A minibinder against a YprB ribonuclease H-like domain

The surface covered by the binder lay mostly on loops and helices of a YprB ribonuclease H-like domain-containing protein from Chloroflexota. It mixed aromatic and aliphatic side chains with several arginines and stretches of accessible backbone. All structures and binding effects described here were predicted by computation, and none was measured in an experiment.

Target sequence: MLKTLVFDLETKNLAREVGGWSNIDKLGLAAAVLLHVETGEVLRYVEQDASDLIAQLLKADRVVGFNVVRFDYVVLRPYGLSLNPDLINKSIDILDHLYQYLGFRLSLNNLAEATLNETKSADGIIAVQWFRDGKIDQVLDYCEQDVRVTYRLWEFGRENGHVKYRDRDFRLQRVPVSW

Starting binder, 64 residues: QEEEEARERRKRRAVRLLRRRGWSERDARFIVNNSNPQMWDEDDLRDYVKVHPDEVPKPSRPPQ

Here is the predicted structure of the unmutated complex.
Amino acid sequence: MLKTLVFDLETKNLAREVGGWSNIDKLGLAAAVLLHVETGEVLRYVEQDASDLIAQLLKADRVVGFNVVRFDYVVLRPYGLSLNPDLINKSIDILDHLYQYLGFRLSLNNLAEATLNETKSADGIIAVQWFRDGKIDQVLDYCEQDVRVTYRLWEFGRENGHVKYRDRDFRLQRVPVSW
Amino acid sequence: QEEEEARERRKRRAVRLLRRRGWSERDARFIVNNSNPQMWDEDDLRDYVKVHPDEVPKPSRPPQ
């Protein structure tokens, strides 16, 4: 059976608190969630579980995420994740895939609203605040919400051959995908 | 709710900052709506654009 994981994480800190966007490896792992697509199993991780999380990512046949190559994998580097060609080649990074075709960045929120008619109620800044307040279950719930949105977006694209976004004029646009 | 209103205020401020830097309102709104909310602070947004210049539209005018 193929093992496809949809992956997202939340950080302990904001970029400005660690010296800016060049210091993503200093952000720290607050929480992570994996969705095993073939079984529907959801796996939840906190910082102490980082080695188990990394082992799952390395064992998977495919990893689906949003900005994982430039962000999430970099956050995990101090925890032992080596960014190597095998990991990159099995990763379906939706942001990177769409950027390669369009030449500009789209947010997960834009894609989810346009493609799935879904609106998120929280963002990563609130998740960092929840982490600082010791509300780890809220951080995990938020992370799982992002994983499930990422999964539905990936599944929509796989089934329909495209995803949708709102352009600069708020017009609905389709972008072909082959993942 | 009060948190959502604060979020919208931060968005509007970020749009104004980009417009002063030479982006049209149209492009500034697009950049903000397609960036991480952490980037809606002036220093973070400036830093992000420097680190990842190819991910955003180019400004249409010189900075003001």

Each trial modified the working design, the best found up to that point, and was judged against it.

Trial 1 combined N33H, P37Y, D44F and P57E. The backbone of N33 had hydrogen-bonded to target S107, P37 had rested on target D123, D44 had formed a salt bridge with target R16, and P57 had grazed target R168. The variant was expected to be a weaker binder and was dropped. It had no reliable modelled pose, and no single substitution could be blamed.

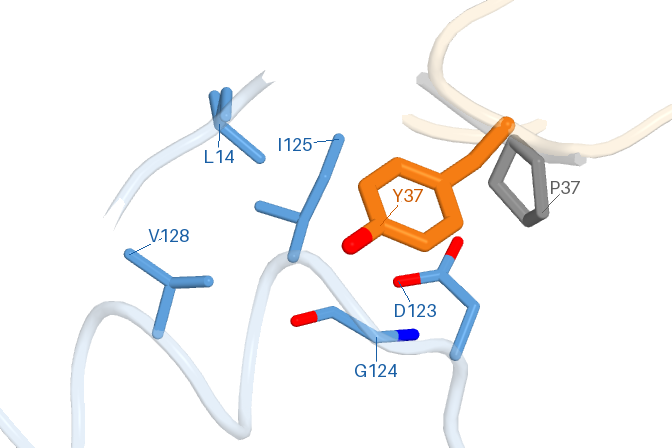
P37Y near target L14, D123 and I125, with the old side chain in gray, the new one in orange and target residues in blue. In every panel, a dashed line is a polar contact in that particular model; a bond that most other predictions lack is treated as absent in the text.

Trial 2 made N34R in the second helix, where the asparagine had packed against target L106 and hydrogen-bonded to target R105, S107 and N110. A far weaker binder was expected, and N34 stayed. The variant could not be placed with confidence. A long, cationic arginine probably could not reproduce the short amide's close polar fit.

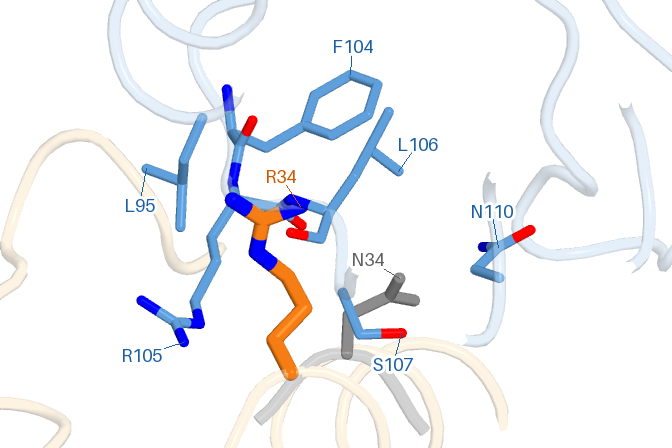
N34R, overlaid on the earlier design's pose, beside target R105, L106, S107 and N110.

Trial 3, H52F, replaced a loop histidine that had hydrogen-bonded to target R70. The result was expected to be a stronger binder and became the working design. The phenylalanine packed against target W21, I24 and R70, suggesting that this partly hydrophobic patch favored a nonpolar ring over a hydrogen bond.

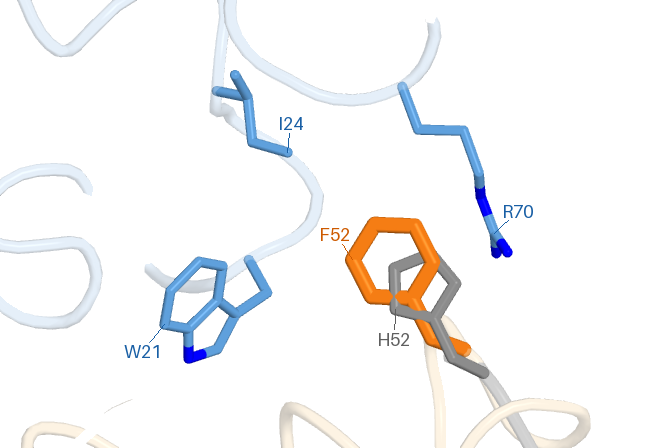
H52F with target W21, I24 and R70.

In trial 4, S35I changed a loop serine that only brushed target R105. This variant was expected to bind more strongly and was carried forward. Isoleucine made no closer contact, so any benefit was probably indirect, perhaps through the shape of the loop. Binder M39 and D44 gained contacts with target W21, while F52 lost its own and D44 lost its salt bridge to target R16.

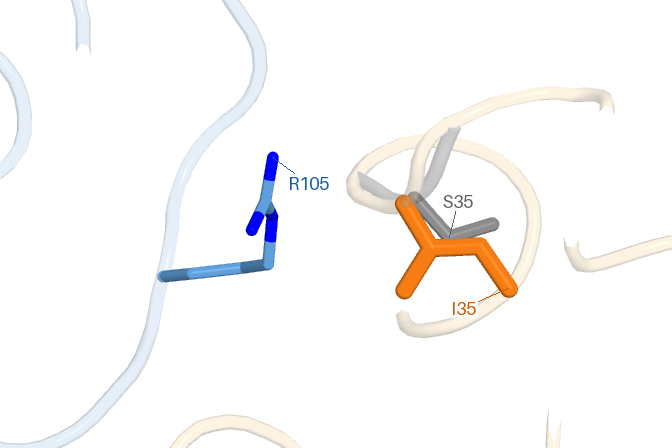
S35I beside target R105.

Trial 5 introduced V56L at a loop position with no steady target contact. Predicted binding was essentially unchanged, and valine was retained. The leucine only skimmed target G103 and F104, apparently too lightly to matter.

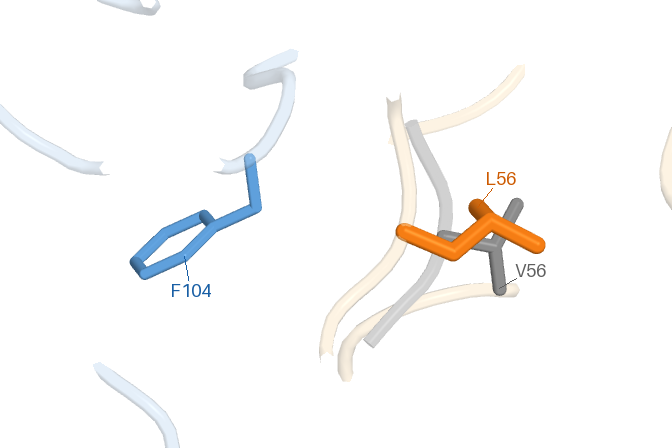
V56L near target F104.

Trial 6 brought together Q38F, D44F, F52W and E55Y. Q38 had packed on target L14, W21 and I125 and hydrogen-bonded to the backbone of target A15. D44 had engaged target W21, F52 had lain against target I24 and R70, and E55 had formed salt bridges with target R70 and R105. Expected to be a far weaker binder, the variant was discarded. F38 lacked the hydrogen bond, F44 and W52 made only glancing contact, and Y55 gave up the salt bridges, though it packed on target R70 and Y99. Trading polar partners for bulky rings was a plausible cause, but the individual effects could not be separated.

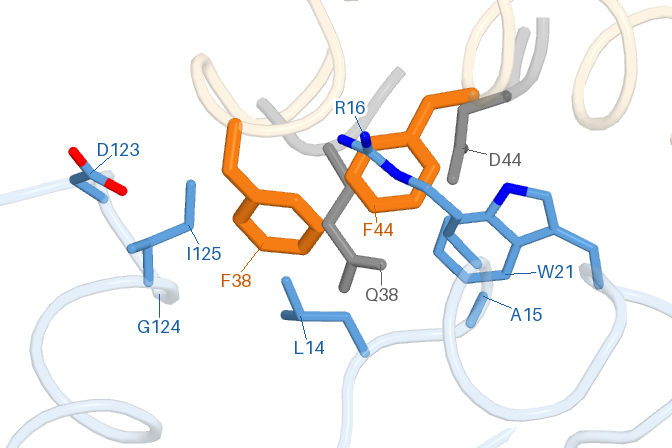
Q38F and D44F with target L14, A15, R16, W21 and I125.

Trial 7 tested F30M in the second helix, where the ring had packed against target F104, L106, D167 and R168. The expectation was a much weaker binder, so F30 remained. Methionine no longer reached target L106, and the hydrogen bonds from binder N33 and Q38 disappeared. A flexible chain probably seated the helix less well than the flat ring.

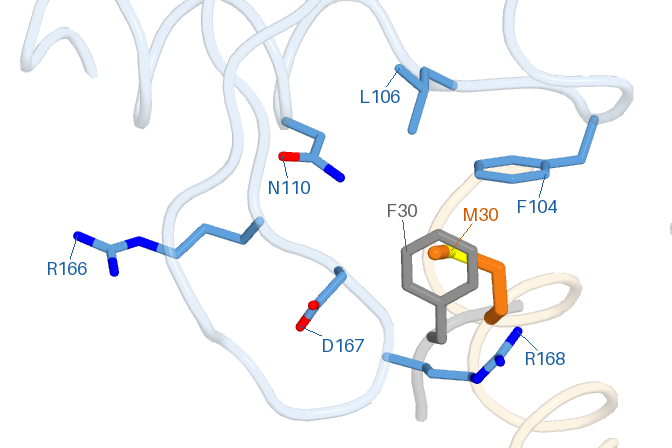
F30M among target F104, L106, D167 and R168.

Trial 8 made Q38M, replacing the glutamine that lay against target L14, W21 and I125 and bonded to the target A15 backbone. It was expected to give a weaker binder and was not kept. Methionine packed on target L14, G124 and I125, but lost target W21 and the hydrogen bond. Binder Y48 also lost its bond to target R105. Similar length evidently did not make up for the missing amide.

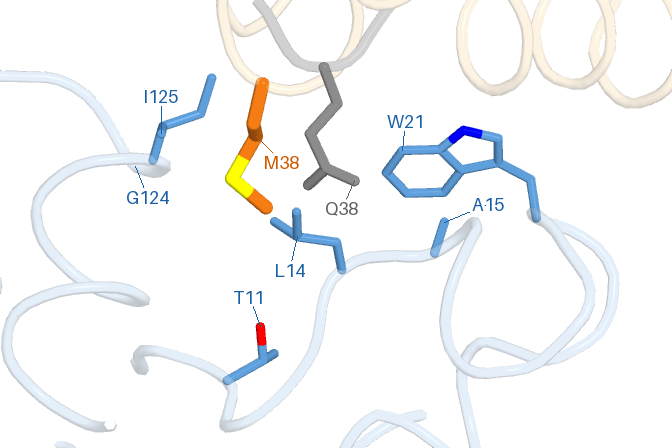
Q38M with target L14, A15, W21 and I125.

Trial 9 combined N33E, N36S, M39A and V56L. N33 had bonded through its backbone to target S107, N36 had grazed target W21 and R105, M39 had packed on target W21, and V56 had lacked a steady partner. The combination was expected to be a stronger binder and became the working design. Contacts at these positions hardly changed. Elsewhere, binder D54 gained a salt bridge to target R70, E55 packed on target R105, and F52 exchanged target I24 for W21. The loops may have settled better, but no one substitution could be credited, and V56L alone had been neutral.

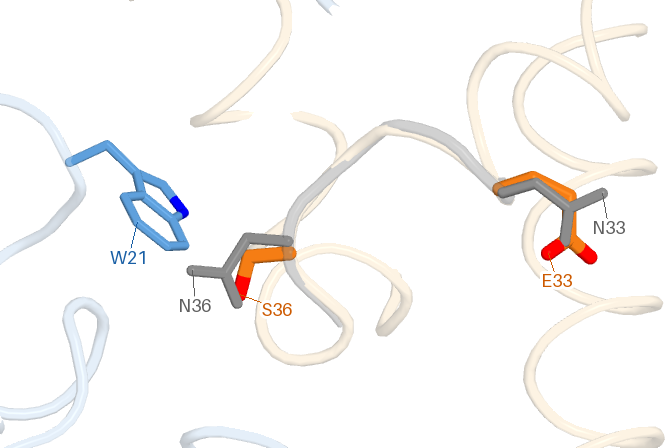
N33E and N36S, shown with target W21.

Trial 10 comprised F30W, S36Q, D47E and V51S. F30 had occupied its site by target F104 and L106, and S36 had brushed target W21 and R105. In the third helix, D47 had packed on target G20 and W21 and bonded to the latter's backbone, while V51 had touched target W21 and S22. The variant was expected to be a far weaker binder and was set aside. W30 kept the same neighbors and Q36 remained peripheral, but E47 and S51 scarcely reached target W21. A looser third helix may have contributed, although the causes were not isolated.

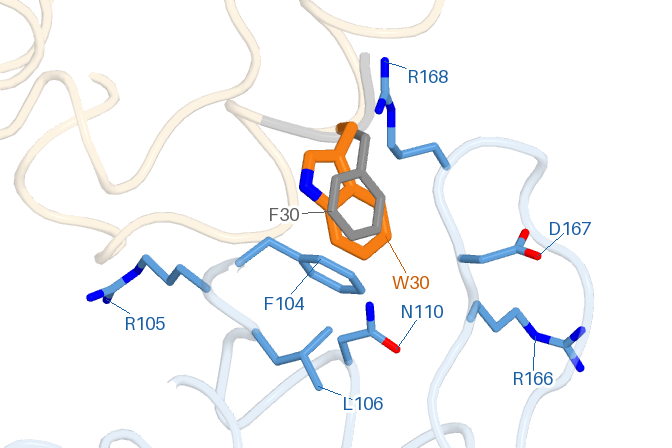
F30W beside target F104, L106, D167 and R168.

Trial 11, D44N, removed the charge from a residue that had by then regained its salt bridge to target R16. The variant was expected to bind about as well as the working design, which stayed in place. Asparagine packed on and hydrogen-bonded to target W21 instead, apparently an even exchange.

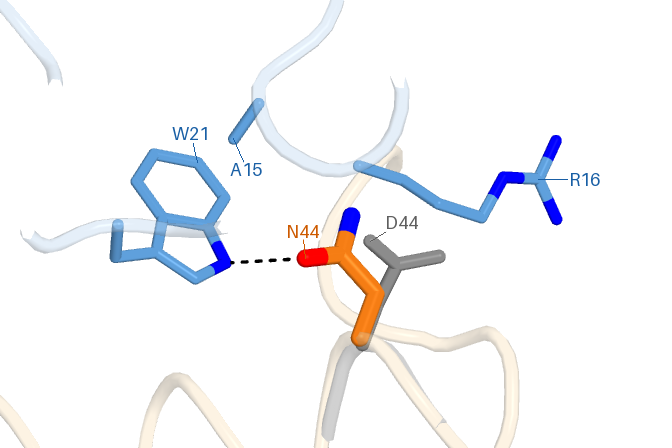
D44N with target A15, R16 and W21.

Trial 12 joined R10M, F30D, P37V and P57D. R10 had grazed target I125, F30 had packed on target F104, L106, D167 and R168, and the prolines had rested on target D123 and R168, respectively. A far weaker binder was expected, and none of these was adopted. No dependable pose emerged. Putting a carboxylate in the ring's largely nonpolar site was a likely liability, though it was not tested alone.

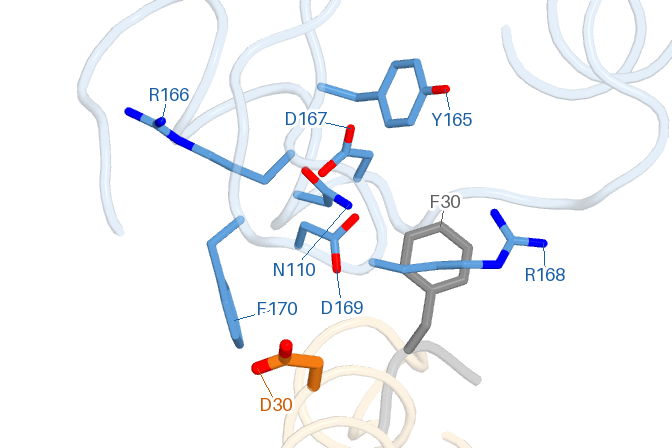
F30D, overlaid on the earlier design's pose, near target N110, D167, R168 and D169.

Trial 13 revisited Q38M in the newer working design, where the glutamine still touched target L14, W21 and I125 and bonded to target A15. The prediction was less certain, but this was probably a weaker binder, and Q38 stayed. Methionine preserved the packing this time, yet the bond to target A15 was lost, as was that between binder Y48 and target R105. This again pointed to the value of the amide.

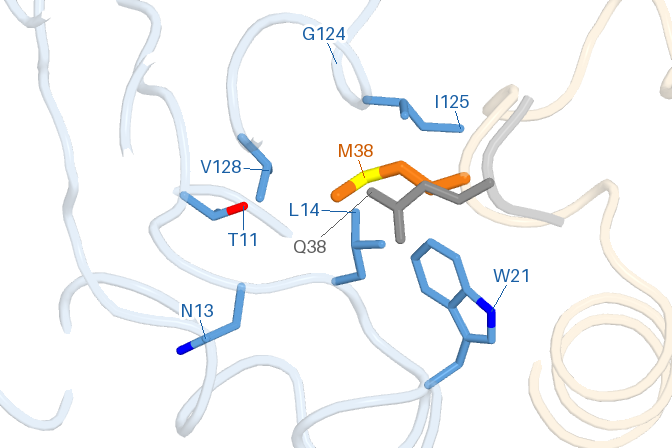
Q38M with target L14, W21 and I125.

Trial 14 applied F30W alone to the ring that packed on target F104, L106, D167 and R168. The variant was expected to be a weaker binder, and phenylalanine was kept. Tryptophan gained a hydrogen bond to the backbone of target R166 but, like methionine, lost target L106. The site seemed to depend on shape more than on size.

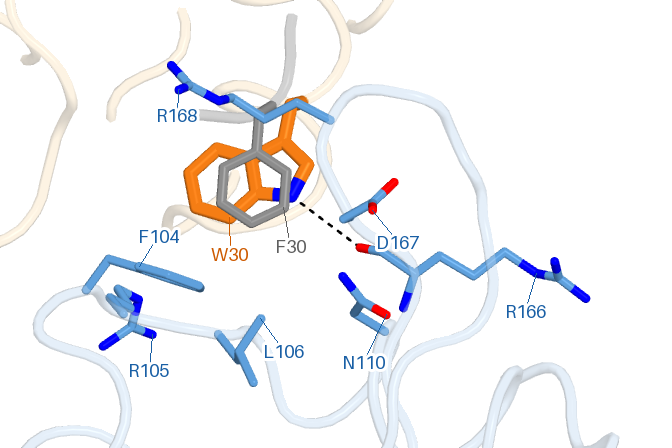
F30W among target F104, L106, R166 and R168.

Trial 15 made D47A, shortening the side chain that lay on target G20 and W21 and bonded to the W21 backbone. Weaker binding was expected, so D47 remained. Alanine made only faint contact with target W21, as the longer glutamate had, suggesting that aspartate placed a hydrogen-bond acceptor at a suitable distance.

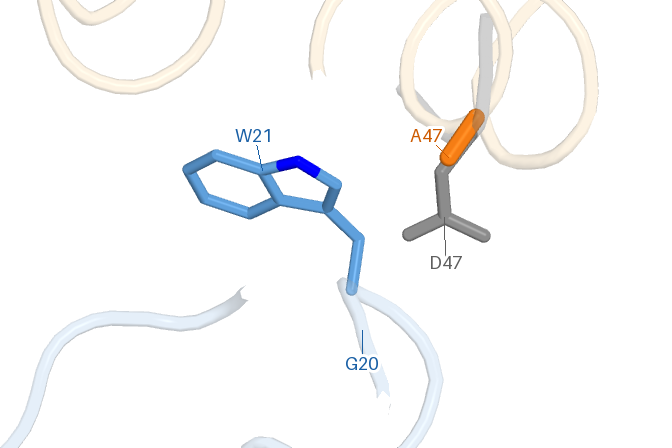
D47A beside target G20 and W21.

The best design overall came from trial 9 and carried N33E, S35I, N36S, M39A, H52F and V56L. It had a confidently modelled interface and was expected to be a far stronger binder than the starting design.

Final binder sequence: QEEEEARERRKRRAVRLLRRRGWSERDARFIVENISPQAWDEDDLRDYVKVFPDELPKPSRPPQ

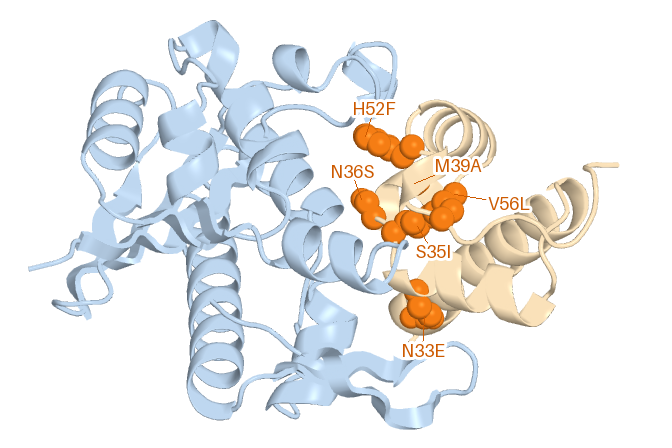
The final complex, with the target in pale blue, the binder in pale orange and side chains that differ from the start as orange spheres.

The predictions favored phenylalanine at binder position 30, against target F104 and L106, and at position 52, by target W21 and R70. They also favored polar side chains able to reach the target's backbone: N34 at target S107, Q38 at target A15 and D47 at target W21. Acidic binder residues D27, D41, D54 and E55 met the target's arginines, though none was tested alone. Isoleucine was preferred to serine at position 35, while position 44 accepted aspartate or asparagine and position 56 valine or leucine. The changes to avoid, on these predictions, were methionine or tryptophan at 30, arginine at 34, and nonpolar replacements that removed the hydrogen bonds at 38 and 47.